Client: My target is a STAS domain-containing protein from Trebonia sp., possibly just one domain of it, and my binder is a nanobody.

Target sequence: MNTDPPSTGSDSLAFSVSREAGYAVLSVAGNIDTGTEQRFRDALASVLAHGAPRIVVDLSRVAFMSSAGVGVLMGVRRVLADAGGSLVLASPHGEVAQVLSITGVAEVIPVAASVADAVAALGS

Starting design: QVQLQESGGGLVQPGGSLRLSCAASGDFFSDFDFGWYRQAPGHQRELVAVKYSTGGSYYTESVKGRFTISRDNARKMVYLQMNSLKPEDTAVYYCNAFRLSFSGGRGTLEQYWGQGTQVTVSS

The two are predicted to dock like this:
Amino acid sequence: MNTDPPSTGSDSLAFSVSREAGYAVLSVAGNIDTGTEQRFRDALASVLAHGAPRIVVDLSRVAFMSSAGVGVLMGVRRVLADAGGSLVLASPHGEVAQVLSITGVAEVIPVAASVADAVAALGS
Amino acid sequence: QVQLQESGGGLVQPGGSLRLSCAASGDFFSDFDFGWYRQAPGHQRELVAVKYSTGGSYYTESVKGRFTISRDNARKMVYLQMNSLKPEDTAVYYCNAFRLSFSGGRGTLEQYWGQGTQVTVSS
């Protein structure tokens, strides 16, 4: 599932969804900040509403994540946990990896080095 | 709480057009994303189109260029304009509203469905 064309500049956020049997991969590109938070919420809401019980969020093309983005991930983790599903983050790097570590997200949401590893963590 | 009511379905010849409407009741219309799904006999329900609260749209490949989803926040209406209709578009069409909201650090997925409206494309 693809959305609008990405906007230019640091406030843009693009996403796409690859759906598989029993899971979905949400690929996100750009910055996750207060200006793009609702777009990030739309992306996750779409994946949740359209039936994926297990979700990988591919962060390989995300350059920046604010505390707003962390909050969205923590809330989605809870929605999935309540529904018997799961959430794994794939390929965070640079500042994003540091934010996930410092905020404690990595203690409660599994983080994998690649999408392939993240998918393996869903299914074991 | 949101209630959804679809209208505008009917019988149309191939190549024809229909406009489906979805009236939403309840508060916070502008916060919701809206989708149209369809289900043909013997098939799984499939997503057709989404109109996001932040703007932008999604369309499944088989309807791209033929269908247009739109929303009118002031009137609390969602529309699906269906042009160049084909027999394979025959289905019950459902309006769907959803949003991911947060309160006290907790995420909640709200999701609501209409009753459906029949679209039949037949010569």

How does it sit?

Consultant: All structures and binding effects here are computed, with nothing measured in an assay. Numbering runs sequentially along each chain, without an antibody scheme. The nanobody lies along the target helix spanning Gln38 to His50. CDR2 hydrogen-bonds to target Arg39 and Asp42 and reaches Phe15 on a strand. CDR3 covers Ala45, Leu48 and Ala49 and extends to a second helix at Val72 and Gly75, while framework Tyr37 and Leu47 meet target His50. This design is the current lead, against which a swap is judged.

Client: What does Leu100Arg do? That CDR3 leucine rests against target Ala45 and Leu48.

Consultant: It is predicted to weaken binding greatly. No reliable pose emerges, so there are no new contacts to read. Probably this nonpolar patch cannot compensate for burying a charge.

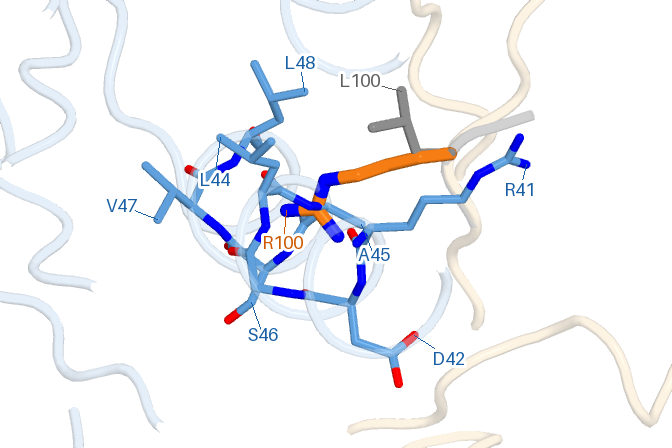
Leu100Arg is overlaid on the lead's pose near target Arg41 through Leu48, with the old side chain gray, the new one orange and target residues blue. Only one of the repeated predictions is pictured each time, with dashes for its possible hydrogen bonds; the text counts only contacts that most of the models share.

Client: And Ser53Gly in CDR2, where the serine hydrogen-bonds to target Asp42?

Consultant: That design scores below the current lead. Glycine only grazes Asp42, and losing the hydroxyl that bonded to the carboxylate is the likely cost.

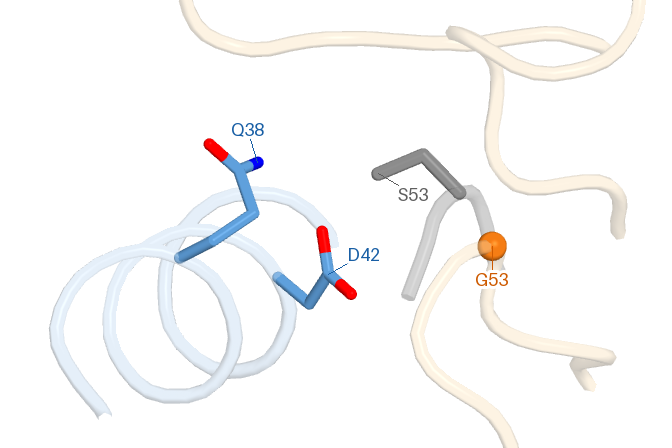
Ser53Gly is shown with target Gln38 and Asp42.

Client: Leu109 in CDR3 lies against target Leu48 and Ala49. What about Leu109Gly?

Consultant: Computed binding goes down sharply, and the nanobody has no dependable placement. Glycine presumably leaves the hydrophobic patch uncovered and may loosen the loop.

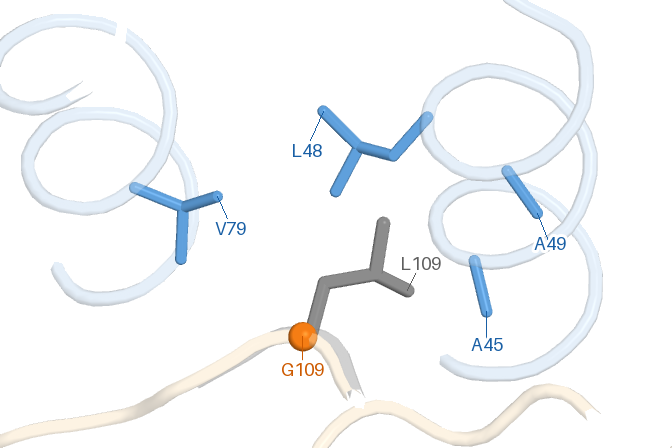
Leu109Gly is overlaid on the lead's pose beside target Ala45, Leu48, Ala49 and Val79.

Client: How does Tyr52Leu fare? The CDR2 tyrosine touches target Phe15 and Asp42.

Consultant: The calculation strongly disfavors it and cannot settle on a pose. Leucine is hydrophobic, but it may lack the reach and flat face needed to span strand and helix.

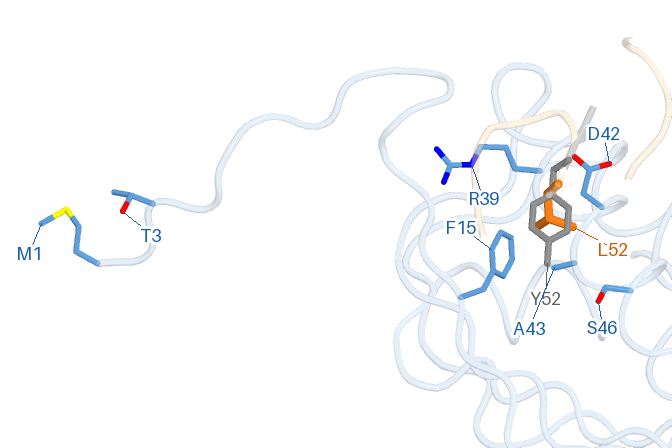
Tyr52Leu appears among target residues including Phe15, Arg39, Asp42 and Ser46.

Client: What about Ser53Asn, at the serine bonded to target Asp42?

Consultant: It scores far below the current lead, with the binding mode left uncertain. Asparagine can donate hydrogen bonds, but its larger amide may not fit. Together with the glycine result, this suggests a need for a small hydroxyl.

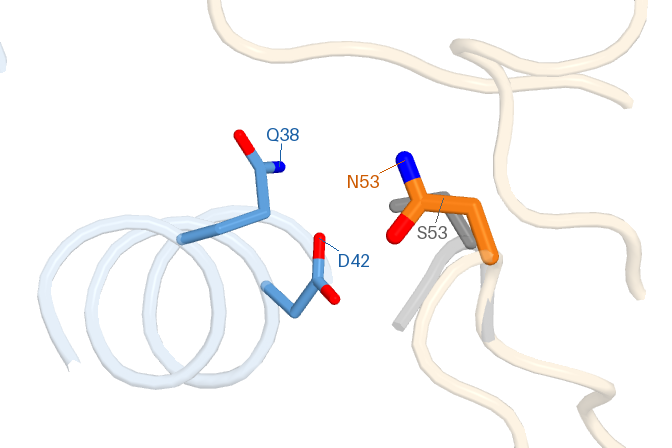
Ser53Asn is drawn beside target Gln38 and Asp42.

Client: Phe102 in CDR3 nestles against target Arg41, Val72 and Gly75. What happens with Phe102Tyr?

Consultant: Predicted binding drops steeply, and no trustworthy complex results. The ring sits against a helix at a glycine, where I suspect an added hydroxyl finds neither room nor a partner.

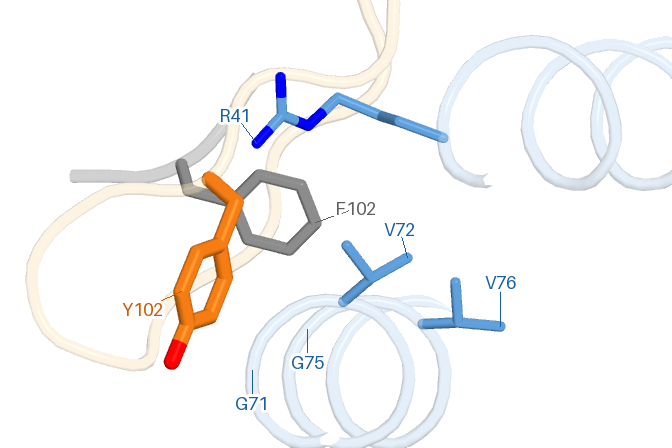
Phe102Tyr is shown with target Arg41, Gly71, Val72, Gly75 and Val76.

Client: Consider Gly56Asn with Phe98Met. Gly56 in CDR2 has no consistent target contact, while Phe98 in CDR3 covers target Ala45, Ser46, Ala49 and His50.

Consultant: The pair is heavily disfavored by the calculation, and its placement is unresolved. Flexible methionine may cover that surface less well than a ring, or CDR2 may need glycine's backbone freedom. The two effects cannot be separated.

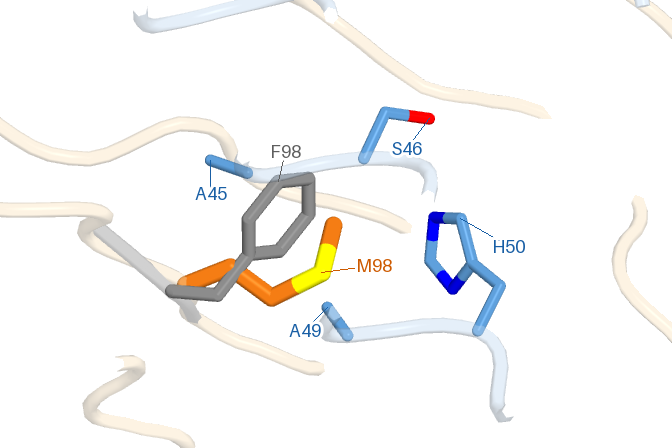
Phe98Met is overlaid on the lead's pose with target Ala45, Ser46, Ala49 and His50.

Client: And Ser101Arg with Leu109Tyr, both in CDR3? The serine just brushes target Arg41, and the leucine meets target Leu48 and Ala49.

Consultant: Together they are predicted to weaken binding severely, leaving no credible pose. The new arginine could repel Arg41, and tyrosine could crowd the leucine's site. Either or both may be responsible.

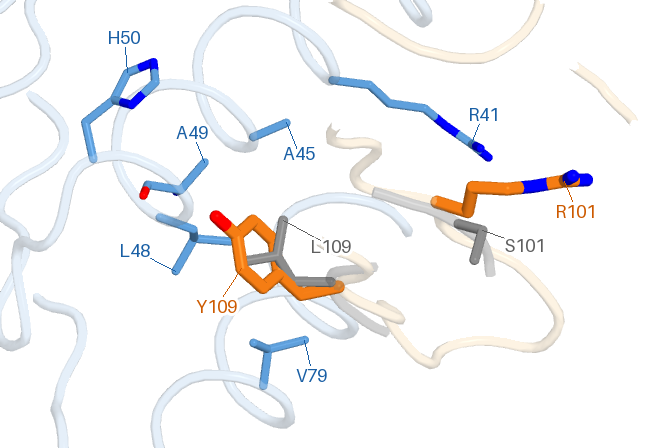
Leu109Tyr and Ser101Arg are overlaid on the lead's pose near target residues including Arg41, Leu48 and Ala49.

Client: What does Leu100Ile do, at the leucine touching target Ala45 and Leu48?

Consultant: This design falls far below the current lead in score and has no well-defined pose. Isoleucine is just as nonpolar but branches nearer the backbone. Since arginine is also disfavored, the site seems to need leucine's shape as well as its chemistry.

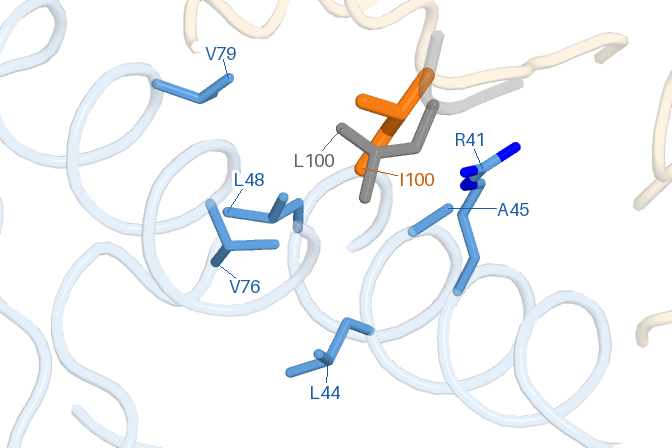
Leu100Ile is shown with target Arg41, Leu44, Ala45, Leu48, Val76 and Val79.

Client: Asp33 in CDR1 sits close to target Asp42, another negative charge. What about Asp33Ser?

Consultant: Computed binding goes up substantially, and this design becomes the current lead. Ser33 hydrogen-bonds to Asp42, and the backbone of binder Ser53 now bonds to it too. The likely explanation is that a repelling carboxylate gives way to a donor, letting CDR2 settle around the target's acid.

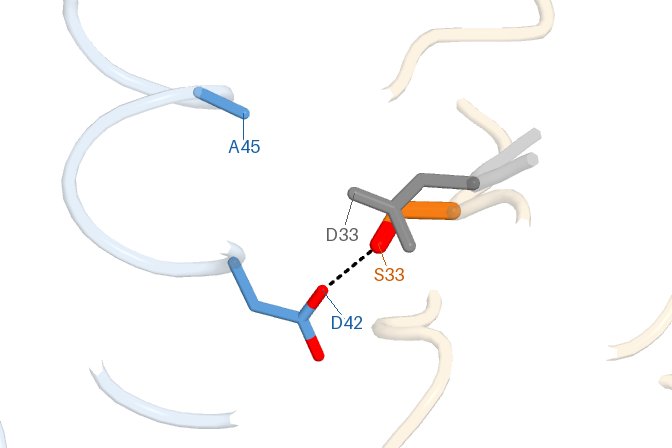
Asp33Ser is drawn with target Asp42 and Ala45.

Client: With Ser33 in place, Tyr52 touches target Phe15, Asp42 and Ser46. How does Tyr52Val compare?

Consultant: It scores far below the current lead. Valine retains only the Asp42 contact. Nearby, the binder loses the Ser53 backbone bond to target Asp42 and the bonds from Thr54 and Gly55 to target Arg39. The tyrosine therefore seems to position the rest of CDR2.

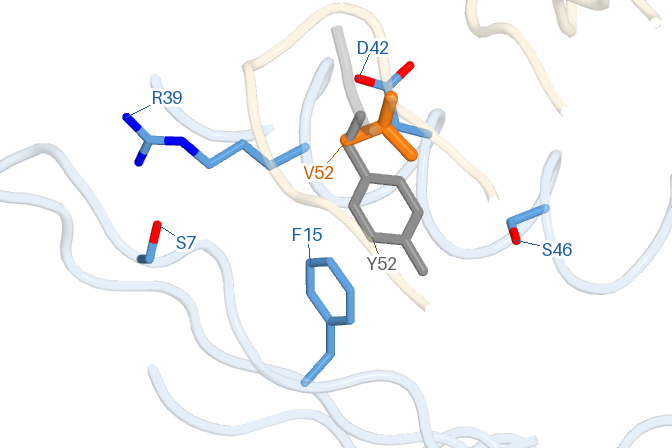
Tyr52Val is shown with target Ser7, Phe15, Arg39, Asp42 and Ser46.

Client: And Tyr52Ile, replacing that same ring against target Phe15, Asp42 and Ser46?

Consultant: The calculation disfavors it by a wide margin too. Isoleucine reaches Phe15 and Asp42 but misses Ser46. Binder Leu100 gains contact with target Arg41, yet the Ser53 backbone bond to Asp42 and the Thr54 bond to Arg39 disappear. Touching Phe15 is apparently not enough to hold the loop.

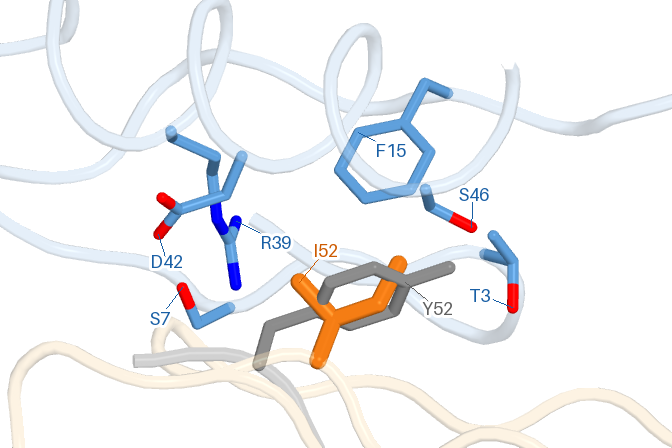
Tyr52Ile appears with target residues including Phe15, Arg39, Asp42 and Ser46.

Client: What about Thr54Ser with Tyr58Glu in CDR2? Thr54 lies against target Gln38 and Arg39 and hydrogen-bonds to Arg39 and Asp42. Tyr58 only skims target Arg19.

Consultant: Computed binding is essentially unchanged, so the current lead stays. Ser54 keeps the packing and the Asp42 bonds but loses the Arg39 bond. Glu58 merely brushes target Asp4, and binder Phe98 loses contact with target His50. Keeping a hydroxyl at 54 probably preserves the main interaction, though opposing effects could be cancelling.

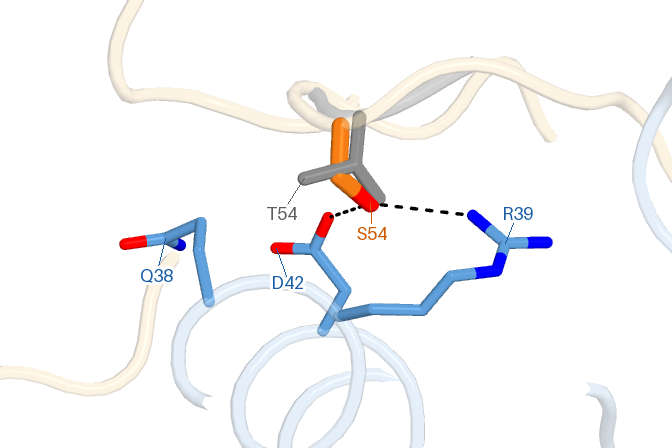
Thr54Ser is shown with target Gln38, Arg39 and Asp42.

Client: Suppose Tyr58Glu comes with Thr108Arg. Tyr58 has that glancing contact with target Arg19, and Thr108 in CDR3 has one with target Val79.

Consultant: This pair is predicted to strengthen binding, and both swaps join Ser33 in the current lead. Glu58 forms a salt bridge with Arg19, binder Tyr52 gains a hydrogen bond to target Ser46, and Arg108 still only grazes Val79. The charge pairing is a plausible cause, but it is absent when Glu58 accompanies Ser54, and neither swap is tested alone.

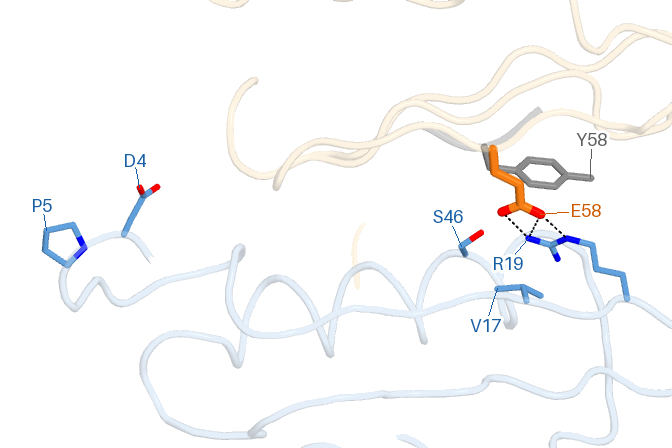
Tyr58Glu is drawn with target Asp4, Pro5, Val17, Arg19 and Ser46.

Client: Arg106 in CDR3 sits near the like charge of target Arg78. What does Arg106Tyr do?

Consultant: It scores about level with the current lead and is not carried forward. Tyrosine rests against Arg78 and removes the charge conflict. The contacts do not explain why this brings no predicted gain.

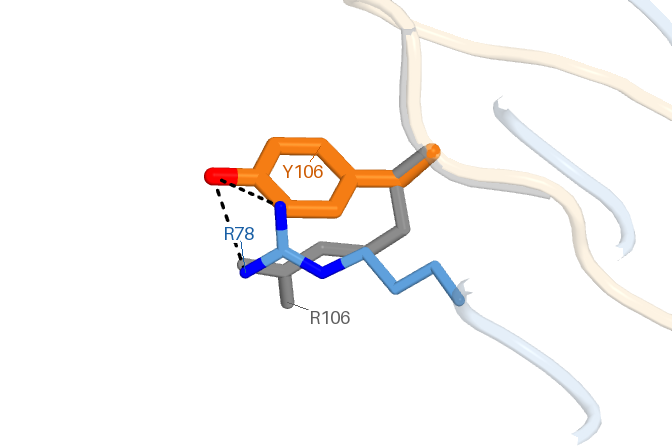
Arg106Tyr is shown beside target Arg78.

Client: And Tyr52Trp with Phe98Trp? Tyr52 touches target Phe15, Asp42 and Ser46, hydrogen-bonding to the serine. Phe98 covers target Ala45, Ser46 and Ala49.

Consultant: Computed binding goes down a long way. Both tryptophans keep those packing partners, and Trp98 adds target His50, but the pose shifts. Binder Asn96 and Gln111 gain hydrogen bonds to His50, and Gln111 also bonds to the target Ala49 backbone. Meanwhile the Ser46 bond goes, along with the Ser53 backbone bond to Asp42 and the Thr54 and Gly55 bonds to Arg39. The bulkier rings probably push CDR2 out of position, though neither can be blamed individually.

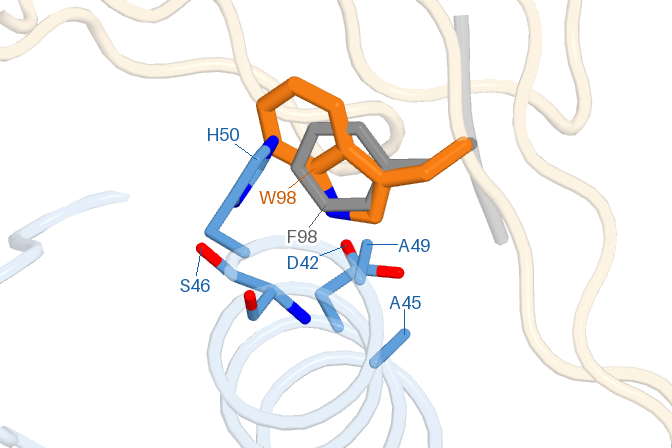
Phe98Trp is shown with target Asp42, Ala45, Ser46, Ala49 and His50.

Client: Which design is best overall?

Consultant: The one carrying Asp33Ser, Tyr58Glu and Thr108Arg. It scores far above the starting design, and its interface is predicted with confidence.

Final design: QVQLQESGGGLVQPGGSLRLSCAASGDFFSDFSFGWYRQAPGHQRELVAVKYSTGGSEYTESVKGRFTISRDNARKMVYLQMNSLKPEDTAVYYCNAFRLSFSGGRGRLEQYWGQGTQVTVSS

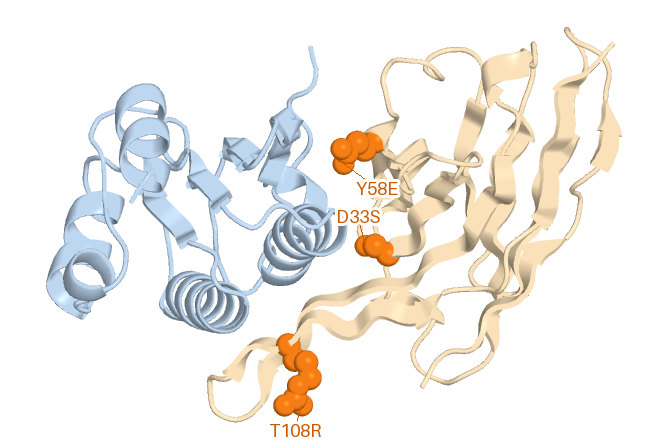
The whole final complex shows the target in pale blue and the binder in pale orange, with side chains that differ from the start as orange spheres.

Client: So what does this target want from a binder?

Consultant: The predictions favor small hydroxyl side chains around target Asp42: serine at binder positions 33 and 53, and threonine or perhaps serine at 54. They favor tyrosine at 52, spanning target Phe15, Asp42 and Ser46 and apparently keeping CDR2 aligned with Arg39.

In CDR3, they favor closely fitted hydrophobic residues: leucines at 100 and 109 over target Ala45, Leu48 and Ala49, and phenylalanine at 102 against target Val72 and Gly75. Phenylalanine at 98 and glutamate at 58, facing target Arg19, are also supported, though only by paired swaps. Position 106 accepts arginine or tyrosine.

They argue against an acid at 33 beside target Asp42, glycine or asparagine at 53, aliphatic residues at 52, and arginine at 100 or glycine at 109 over the nonpolar patch. Even isoleucine at 100 or tyrosine at 102 is strongly disfavored, and extra contacts near target His50 do not rescue predicted binding when CDR2 loses its hydrogen bonds.